Designing a minibinder for the Opy1 PH domain

An exposed β-sheet poses a chemical problem: its hydrophobic side chains lie among charged and polar ones, so a binder must cover the former while replacing the water that satisfies the latter. Here the surface belongs to the pleckstrin homology (PH) domain of Opy1 from Schizosaccharomyces pombe, and the binder is an 81-residue miniprotein.

Target sequence: KVLMQGTIHWLHGNLHRWSKCWAVVRGYGMTIYNTNREYKPVKVIPIADIQDVAEINVPESSHKYFFTVITQNKPIEFRVDNEDSLILWVAALKTSID

Starting binder: ERVYVHVARVPSDEKYYRVHAVVYVARDGAVYRAALTIKIPKKGITDEELARRVRRYVEEAIRRLERGEAEDLDIEVVEEQ

Predicted structure:
Amino acid sequence: KVLMQGTIHWLHGNLHRWSKCWAVVRGYGMTIYNTNREYKPVKVIPIADIQDVAEINVPESSHKYFFTVITQNKPIEFRVDNEDSLILWVAALKTSID
Amino acid sequence: ERVYVHVARVPSDEKYYRVHAVVYVARDGAVYRAALTIKIPKKGITDEELARRVRRYVEEAIRRLERGEAEDLDIEVVEEQ
Repeated sequence: KVLMQGTIHWLHGNLHRWSKCWAVVRGYGMTIYNTNREYKPVKVIPIADIQDVAEINVPESSHKYFFTVITQNKPIEFRVDNEDSLILWVAALKTSID
Repeated sequence: ERVYVHVARVPSDEKYYRVHAVVYVARDGAVYRAALTIKIPKKGITDEELARRVRRYVEEAIRRLERGEAEDLDIEVVEEQ
């Protein structure tokens, strides 16, 4: 079942760019696609790899709202448009982890 | 300016502690970020010493962001035994 989905921004590894993506959180983890047609995942984060989710709200900087998925490898960073969205994404990820 | 830091110890291999940190520095309407992946040998290292070393790496990352070395940094720290 889909716990959360939508268009958000994620930080590509070595590209140093925030890119729009379609992200989907399910009980088995989080998947990143280029579009909402979900043809081929760009990134798959299995639930077993998710160690923690960090919420960082930086209101001083033009309402920047970040969450970070902590894995065994480099953290995977995401950006959303508003605080309500941030709360929903973090809640979905934390629900999947337990 | 404001500094936001999240630090997490993650499950590790038999030889190393693994710690991840994410740092955001907000200044002049902009956000500067660093992500740190830190591996420190378990042998001879207490939790207190681990915390001290991690804090030093995070503080240096903050200084690099404050000096404007880059808008974002990916920092890998691997200590030898």

All structures, and all judgments of whether a mutation strengthens, weakens or maintains binding, are computed rather than measured. Each round mutates the parent, meaning the best binder so far.

1. His6Gln + Val31Met changes the binder's first and third strands. His6 hydrogen-bonds to target Asp52 and rests against Ala54, while binder Val31 touches target Phe66. The variant is predicted to bind worse, and no reliable binding geometry emerges. Glutamine may miss the hydrogen bond, or methionine may fit poorly, but the two effects cannot be separated.

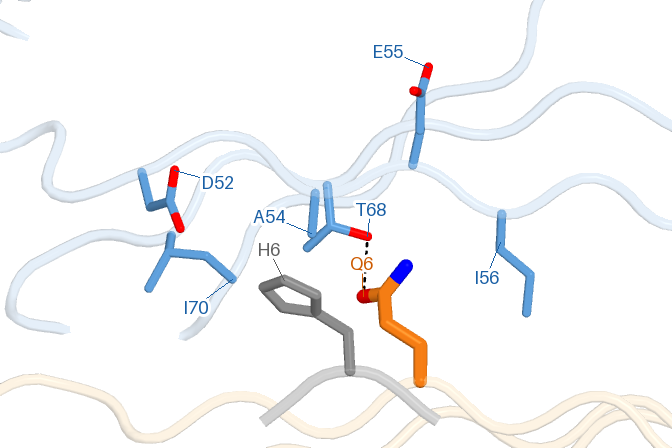
His6Gln near target Asp52, Ala54 and Ile70, with the old side chain gray, the new one orange and target residues blue. Only one of the repeated predictions is pictured each time, with dashes for its possible hydrogen bonds; only those that persist from model to model count as bonds in the text.

2. In Tyr24Phe + Asp74Trp, second-strand Tyr24 starts against target Ile56 and Phe66, hydrogen-bonded to Glu77. Binder Asp74, on the fourth strand, only grazes target His16 and Lys74. Computed binding goes down, and the binder's placement becomes uncertain. Phenylalanine lacks the hydroxyl that engages the target's carboxylate, a plausible cost, although the bulky tryptophan could also be responsible.

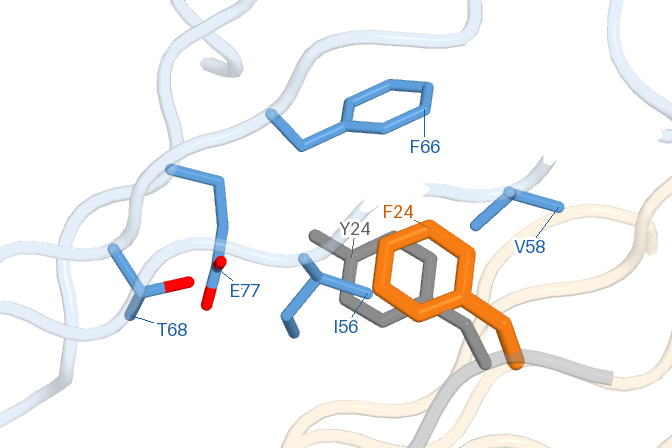
Tyr24Phe beside target Ile56, Phe66 and Glu77.

3. Thr37Trp replaces a third-strand threonine that lies against target Lys74. Predicted affinity is lower. There is no dependable complex to inspect, but a rigid indole may be hard to accommodate beside this target loop.

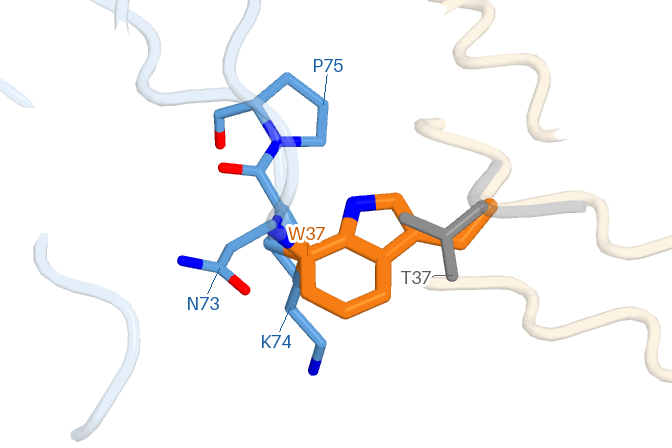
Thr37Trp with target Asn73, Lys74 and Pro75.

4. Arg2Asn + Ala26Ile alters the first and second strands. Arg2 forms a salt bridge with target Glu60, and binder Ala26 lightly brushes target Val58 and Ser61. The modelled interface deteriorates and loses its definition. Neutral asparagine cannot keep the salt bridge, and isoleucine may crowd the target; either could account for the result.

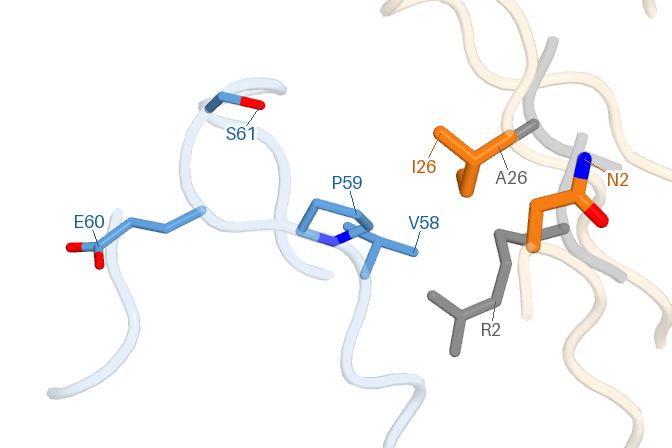
Arg2Asn + Ala26Ile near target Val58, Glu60 and Ser61.

5. Ala35Arg + Asp72Pro changes third-strand Ala35, which scarcely reaches target Glu77, and fourth-strand Asp72, which touches and hydrogen-bonds to target His16. Computed binding is about the same, so the parent stays. Arg35 makes a salt bridge with target Glu77 and a hydrogen bond to the Pro75 backbone, while binder Pro72 meets target Leu11 and His16. Binder Arg33 shifts its packing from target Leu11 and Glu77 to Trp18. The gains and losses may simply cancel.

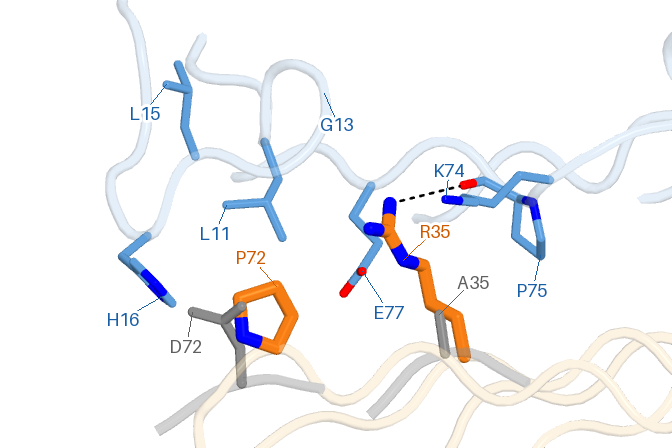
Ala35Arg + Asp72Pro with target Leu11, His16, Pro75 and Glu77.

6. Val22Ile + Tyr24Ile changes neighbours on the second strand. Val22 sits against target Thr68 and Pro75, and binder Tyr24 engages target Ile56, Phe66 and Glu77. The design is predicted to bind worse, with no trustworthy arrangement of the two chains. Losing both ring and hydroxyl at position 24 is a likely cause, though extra bulk at 22 may contribute.

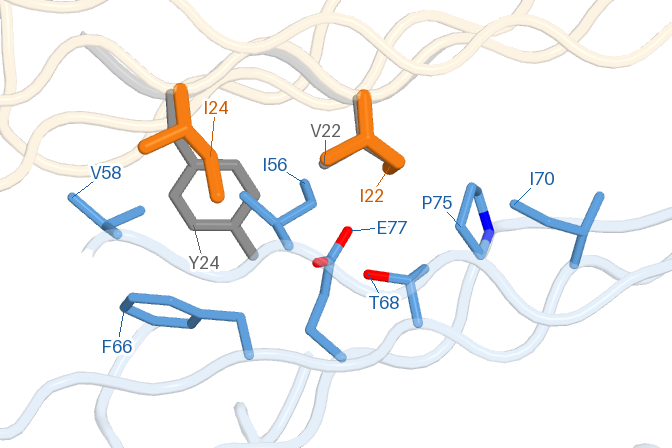
Val22Ile + Tyr24Ile facing target Ile56, Phe66, Thr68, Pro75 and Glu77.

7. Val22Arg + Val31Met replaces two valines, the first touching target Thr68 and Pro75, the second target Phe66. Predicted affinity is lower, and the new contacts cannot be assigned. Burying arginine's charge could be costly, but Val31Met also appears in round 1 and remains a suspect.

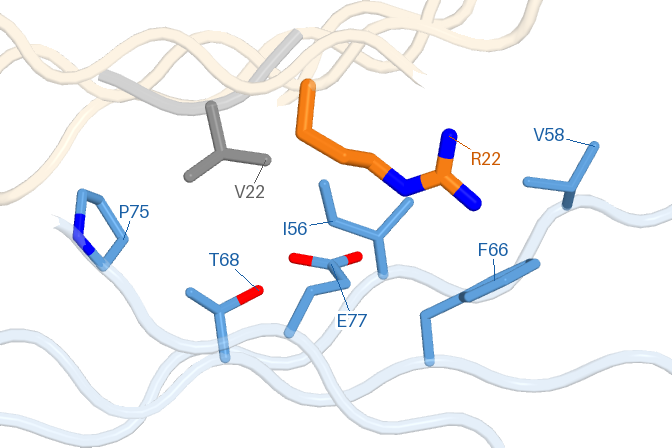
Val22Arg near target Thr68, Pro75 and Glu77.

8. Arg33Gln removes a third-strand arginine that lies along target Leu11 and forms a salt bridge with Glu77. Computed binding goes down, leaving the complex poorly defined. Glutamine is shorter and neutral, which suggests that reach, positive charge or both matter here.

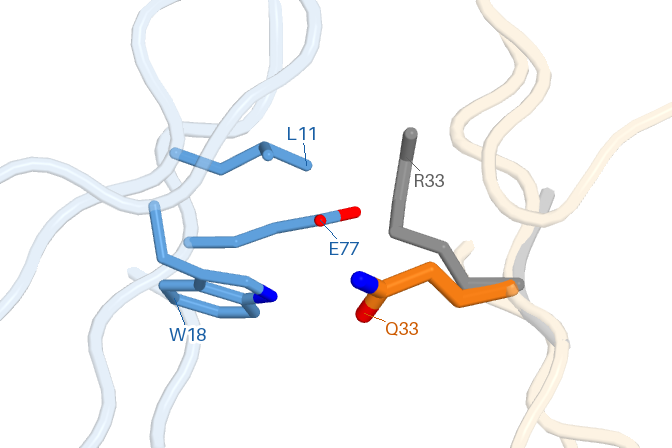
Arg33Gln with target Leu11, Trp18 and Glu77.

9. Val22Ala trims the side chain that meets target Thr68 and Pro75. The modelled interface deteriorates, and the binder finds no convincing position. Alanine probably leaves a gap. Together with the isoleucine and arginine variants, neither tested alone, this hints that valine's size suits the spot.

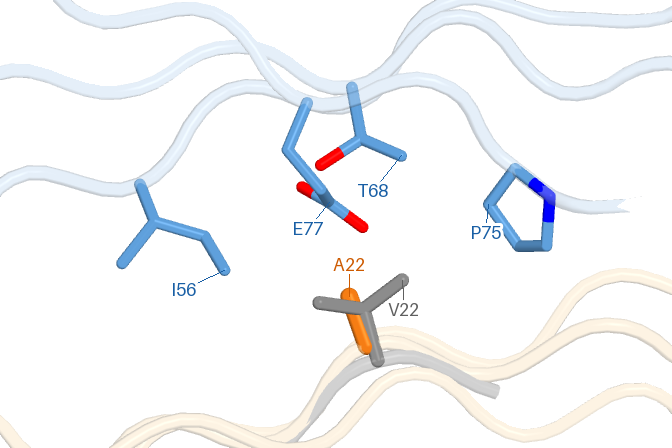
Val22Ala beside target Ile56, Thr68 and Pro75.

10. Asp72Tyr, still on the starting design, replaces the aspartate that hydrogen-bonds to target His16. Predicted affinity is far higher, and this variant becomes the parent. Tyr72 lies against target Leu11 and His16 and hydrogen-bonds to Glu77. Its ring probably covers nonpolar surface that aspartate leaves exposed, while its hydroxyl offers the target's glutamate a partner in place of a like charge.

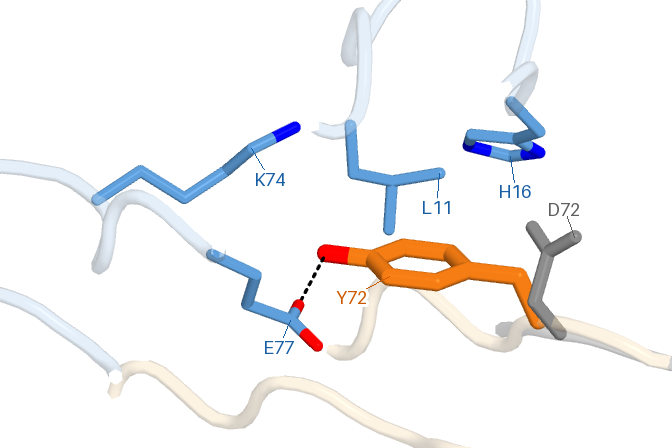
Asp72Tyr with target Leu11, His16 and Glu77.

11. His20Trp + Ala35Ile changes second-strand His20, which touches target Ile70, Asn73 and Pro75 and hydrogen-bonds to the backbone of Thr71 and Asn73. Binder Ala35 has only marginal contact with target Glu77. The modelled interface improves, and both mutations are carried forward. Trp20 keeps those backbone bonds and the packing against target Ile70 and Pro75, while binder Ile35 reaches target Lys74, Pro75 and Glu77. Elsewhere, binder Arg2 loses its salt bridge, and binder His6 and Val22 lose contact with target Ile70 and Pro75, respectively. Fuller nonpolar coverage may outweigh these losses, though neither mutation can be credited alone.

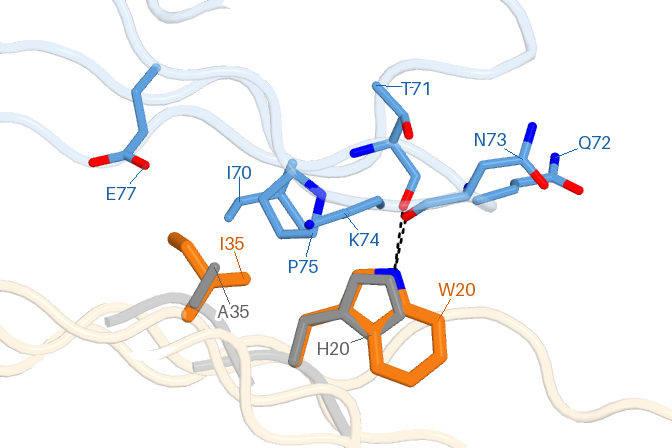
His20Trp + Ala35Ile around target Ile70, Thr71, Asn73, Pro75 and Glu77.

12. In Ala8His + Asp74Gln, first-strand Ala8 starts against target Ile70, and binder Asp74 forms a salt bridge with target Lys74 in this parent. The variant is predicted to bind far worse, without a credible docked structure. Histidine may be too large for its place, and glutamine gives up the charge pair; their shares are unknown.

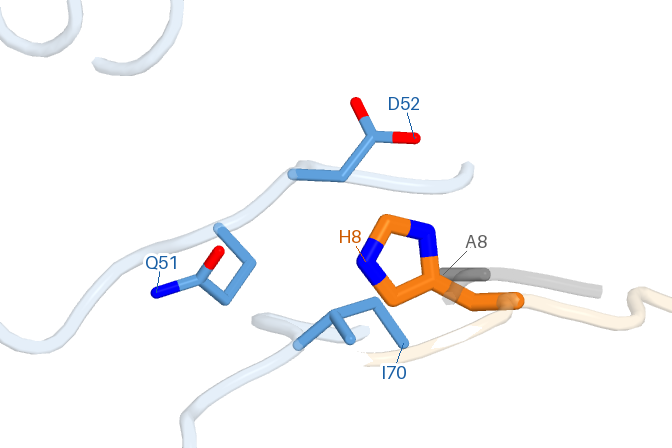
Ala8His near target Gln51, Asp52 and Ile70.

13. Ala30Glu changes a third-strand residue with no persistent target contact. Predicted affinity is essentially unchanged, and the parent is retained. Glutamate makes no lasting contact either. Side chains alternate faces along a strand, so this one probably points away while neighbouring Val31 faces the target.

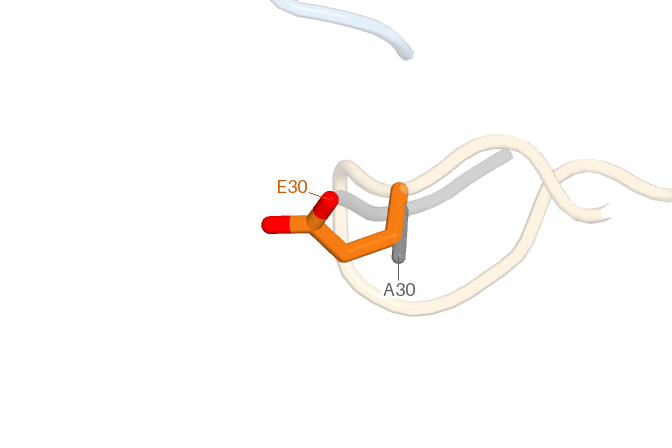
Ala30Glu, with no target residue close enough to be drawn.

14. Ala26Lys replaces an alanine that now rests against target Glu60. Computed binding goes down sharply, and the binder's orientation is unresolved. A nearby glutamate evidently does not guarantee a useful salt bridge. Limited room would explain this result and fit the isoleucine variant of round 4.

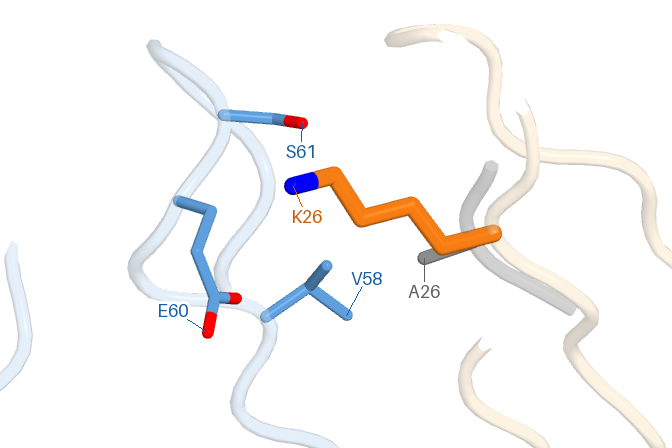
Ala26Lys beside target Val58, Glu60 and Ser61.

15. Ile35Leu + Tyr72Arg changes the isoleucine touching target Lys74, Pro75 and Glu77, and the tyrosine engaging target Leu11, His16 and Glu77. The modelled interface deteriorates greatly. Leu35 still meets target Lys74 and Pro75. Binder Arg72 still touches target Leu11 and His16 and bonds to the His16 backbone, but neither new residue engages target Glu77. That loss, along with the missing aromatic ring, may explain the decline.

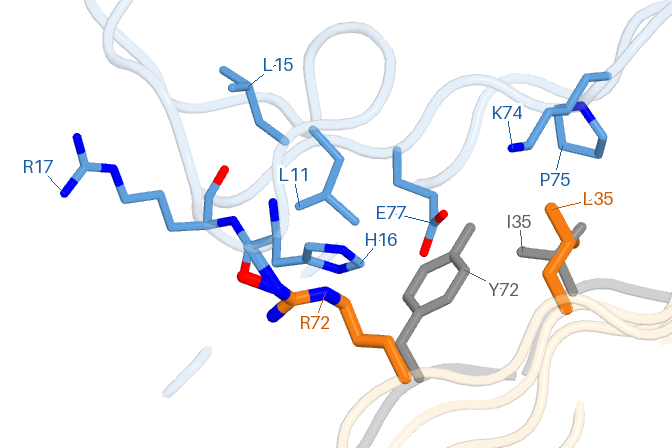
Ile35Leu + Tyr72Arg with target Leu11, His16, Lys74, Pro75 and Glu77.

16. Thr37Gln + Asp47Glu changes a threonine that now just skims target Pro75 and a helix aspartate with no stable target contact. Computed binding goes up, and both mutations are kept. Neither new side chain holds on to the target. Binder Arg2 regains its salt bridge, and binder Ala8 and Trp20 add contacts with target Asp52 and Asn73, respectively. Meanwhile, binder Tyr4 loses its hydrogen bond to target Glu60, and binder Val22 and Arg33 part from target Thr68 and Trp18, respectively. These scattered shifts do not clearly explain the gain.

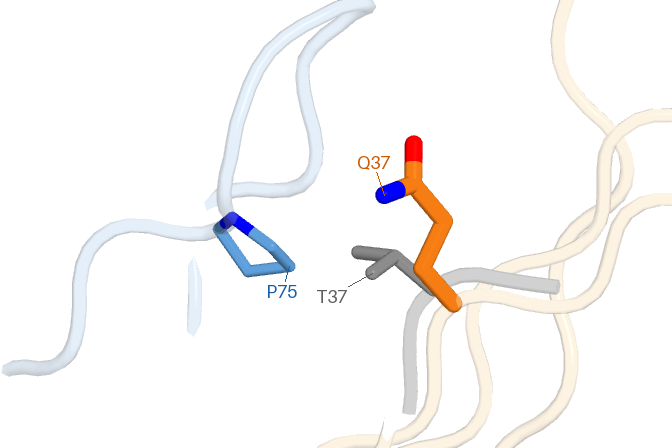
Thr37Gln near target Pro75.

The best design carries His20Trp + Ala35Ile + Thr37Gln + Asp47Glu + Asp72Tyr. It is predicted to bind far better than the starting binder, with a confidently modelled interface.

Final binder: ERVYVHVARVPSDEKYYRVWAVVYVARDGAVYRAILQIKIPKKGITEEELARRVRRYVEEAIRRLERGEAEYLDIEVVEEQ

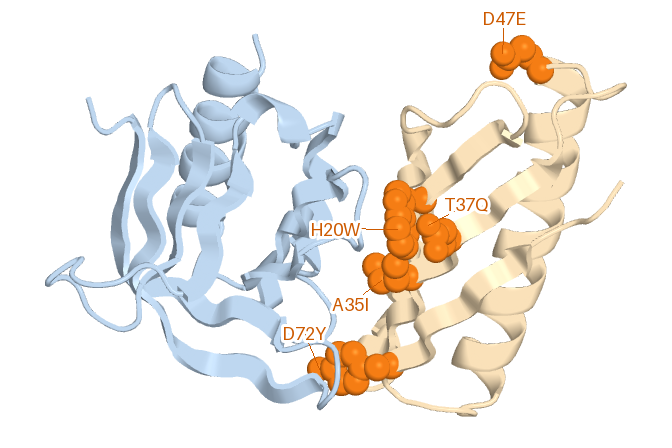
The final complex, with the target pale blue, the binder pale orange and side chains that differ from the start as orange spheres.

Against this target, the predictions favor aromatic side chains that both pack and hydrogen-bond. The clearest case is binder Tyr72, which covers target Leu11 and His16 and, in the final model, bonds to Trp18 rather than Glu77. Binder Trp20 plays a similar part from target Ile70 to Pro75, with hydrophobic binder Ile35 alongside, as does binder Tyr24 at target Ile56, Phe66 and Glu77.

Around these rings, the models favor complementary polar groups: binder Arg33 for target Glu77 and, on less direct evidence, binder Arg2, His6 and Asp74 for target Glu60, Asp52 and Lys74, respectively. They also favor keeping alanine at binder position 26 and valine at 22, although that valine has no steady contact in the final model. Enlarging binder Ala8 or Val31 is suspect, though tested only in pairs. The single mutations argue against tryptophan at 37, lysine at 26, alanine at 22 and trading Arg33 for a shorter, neutral side chain.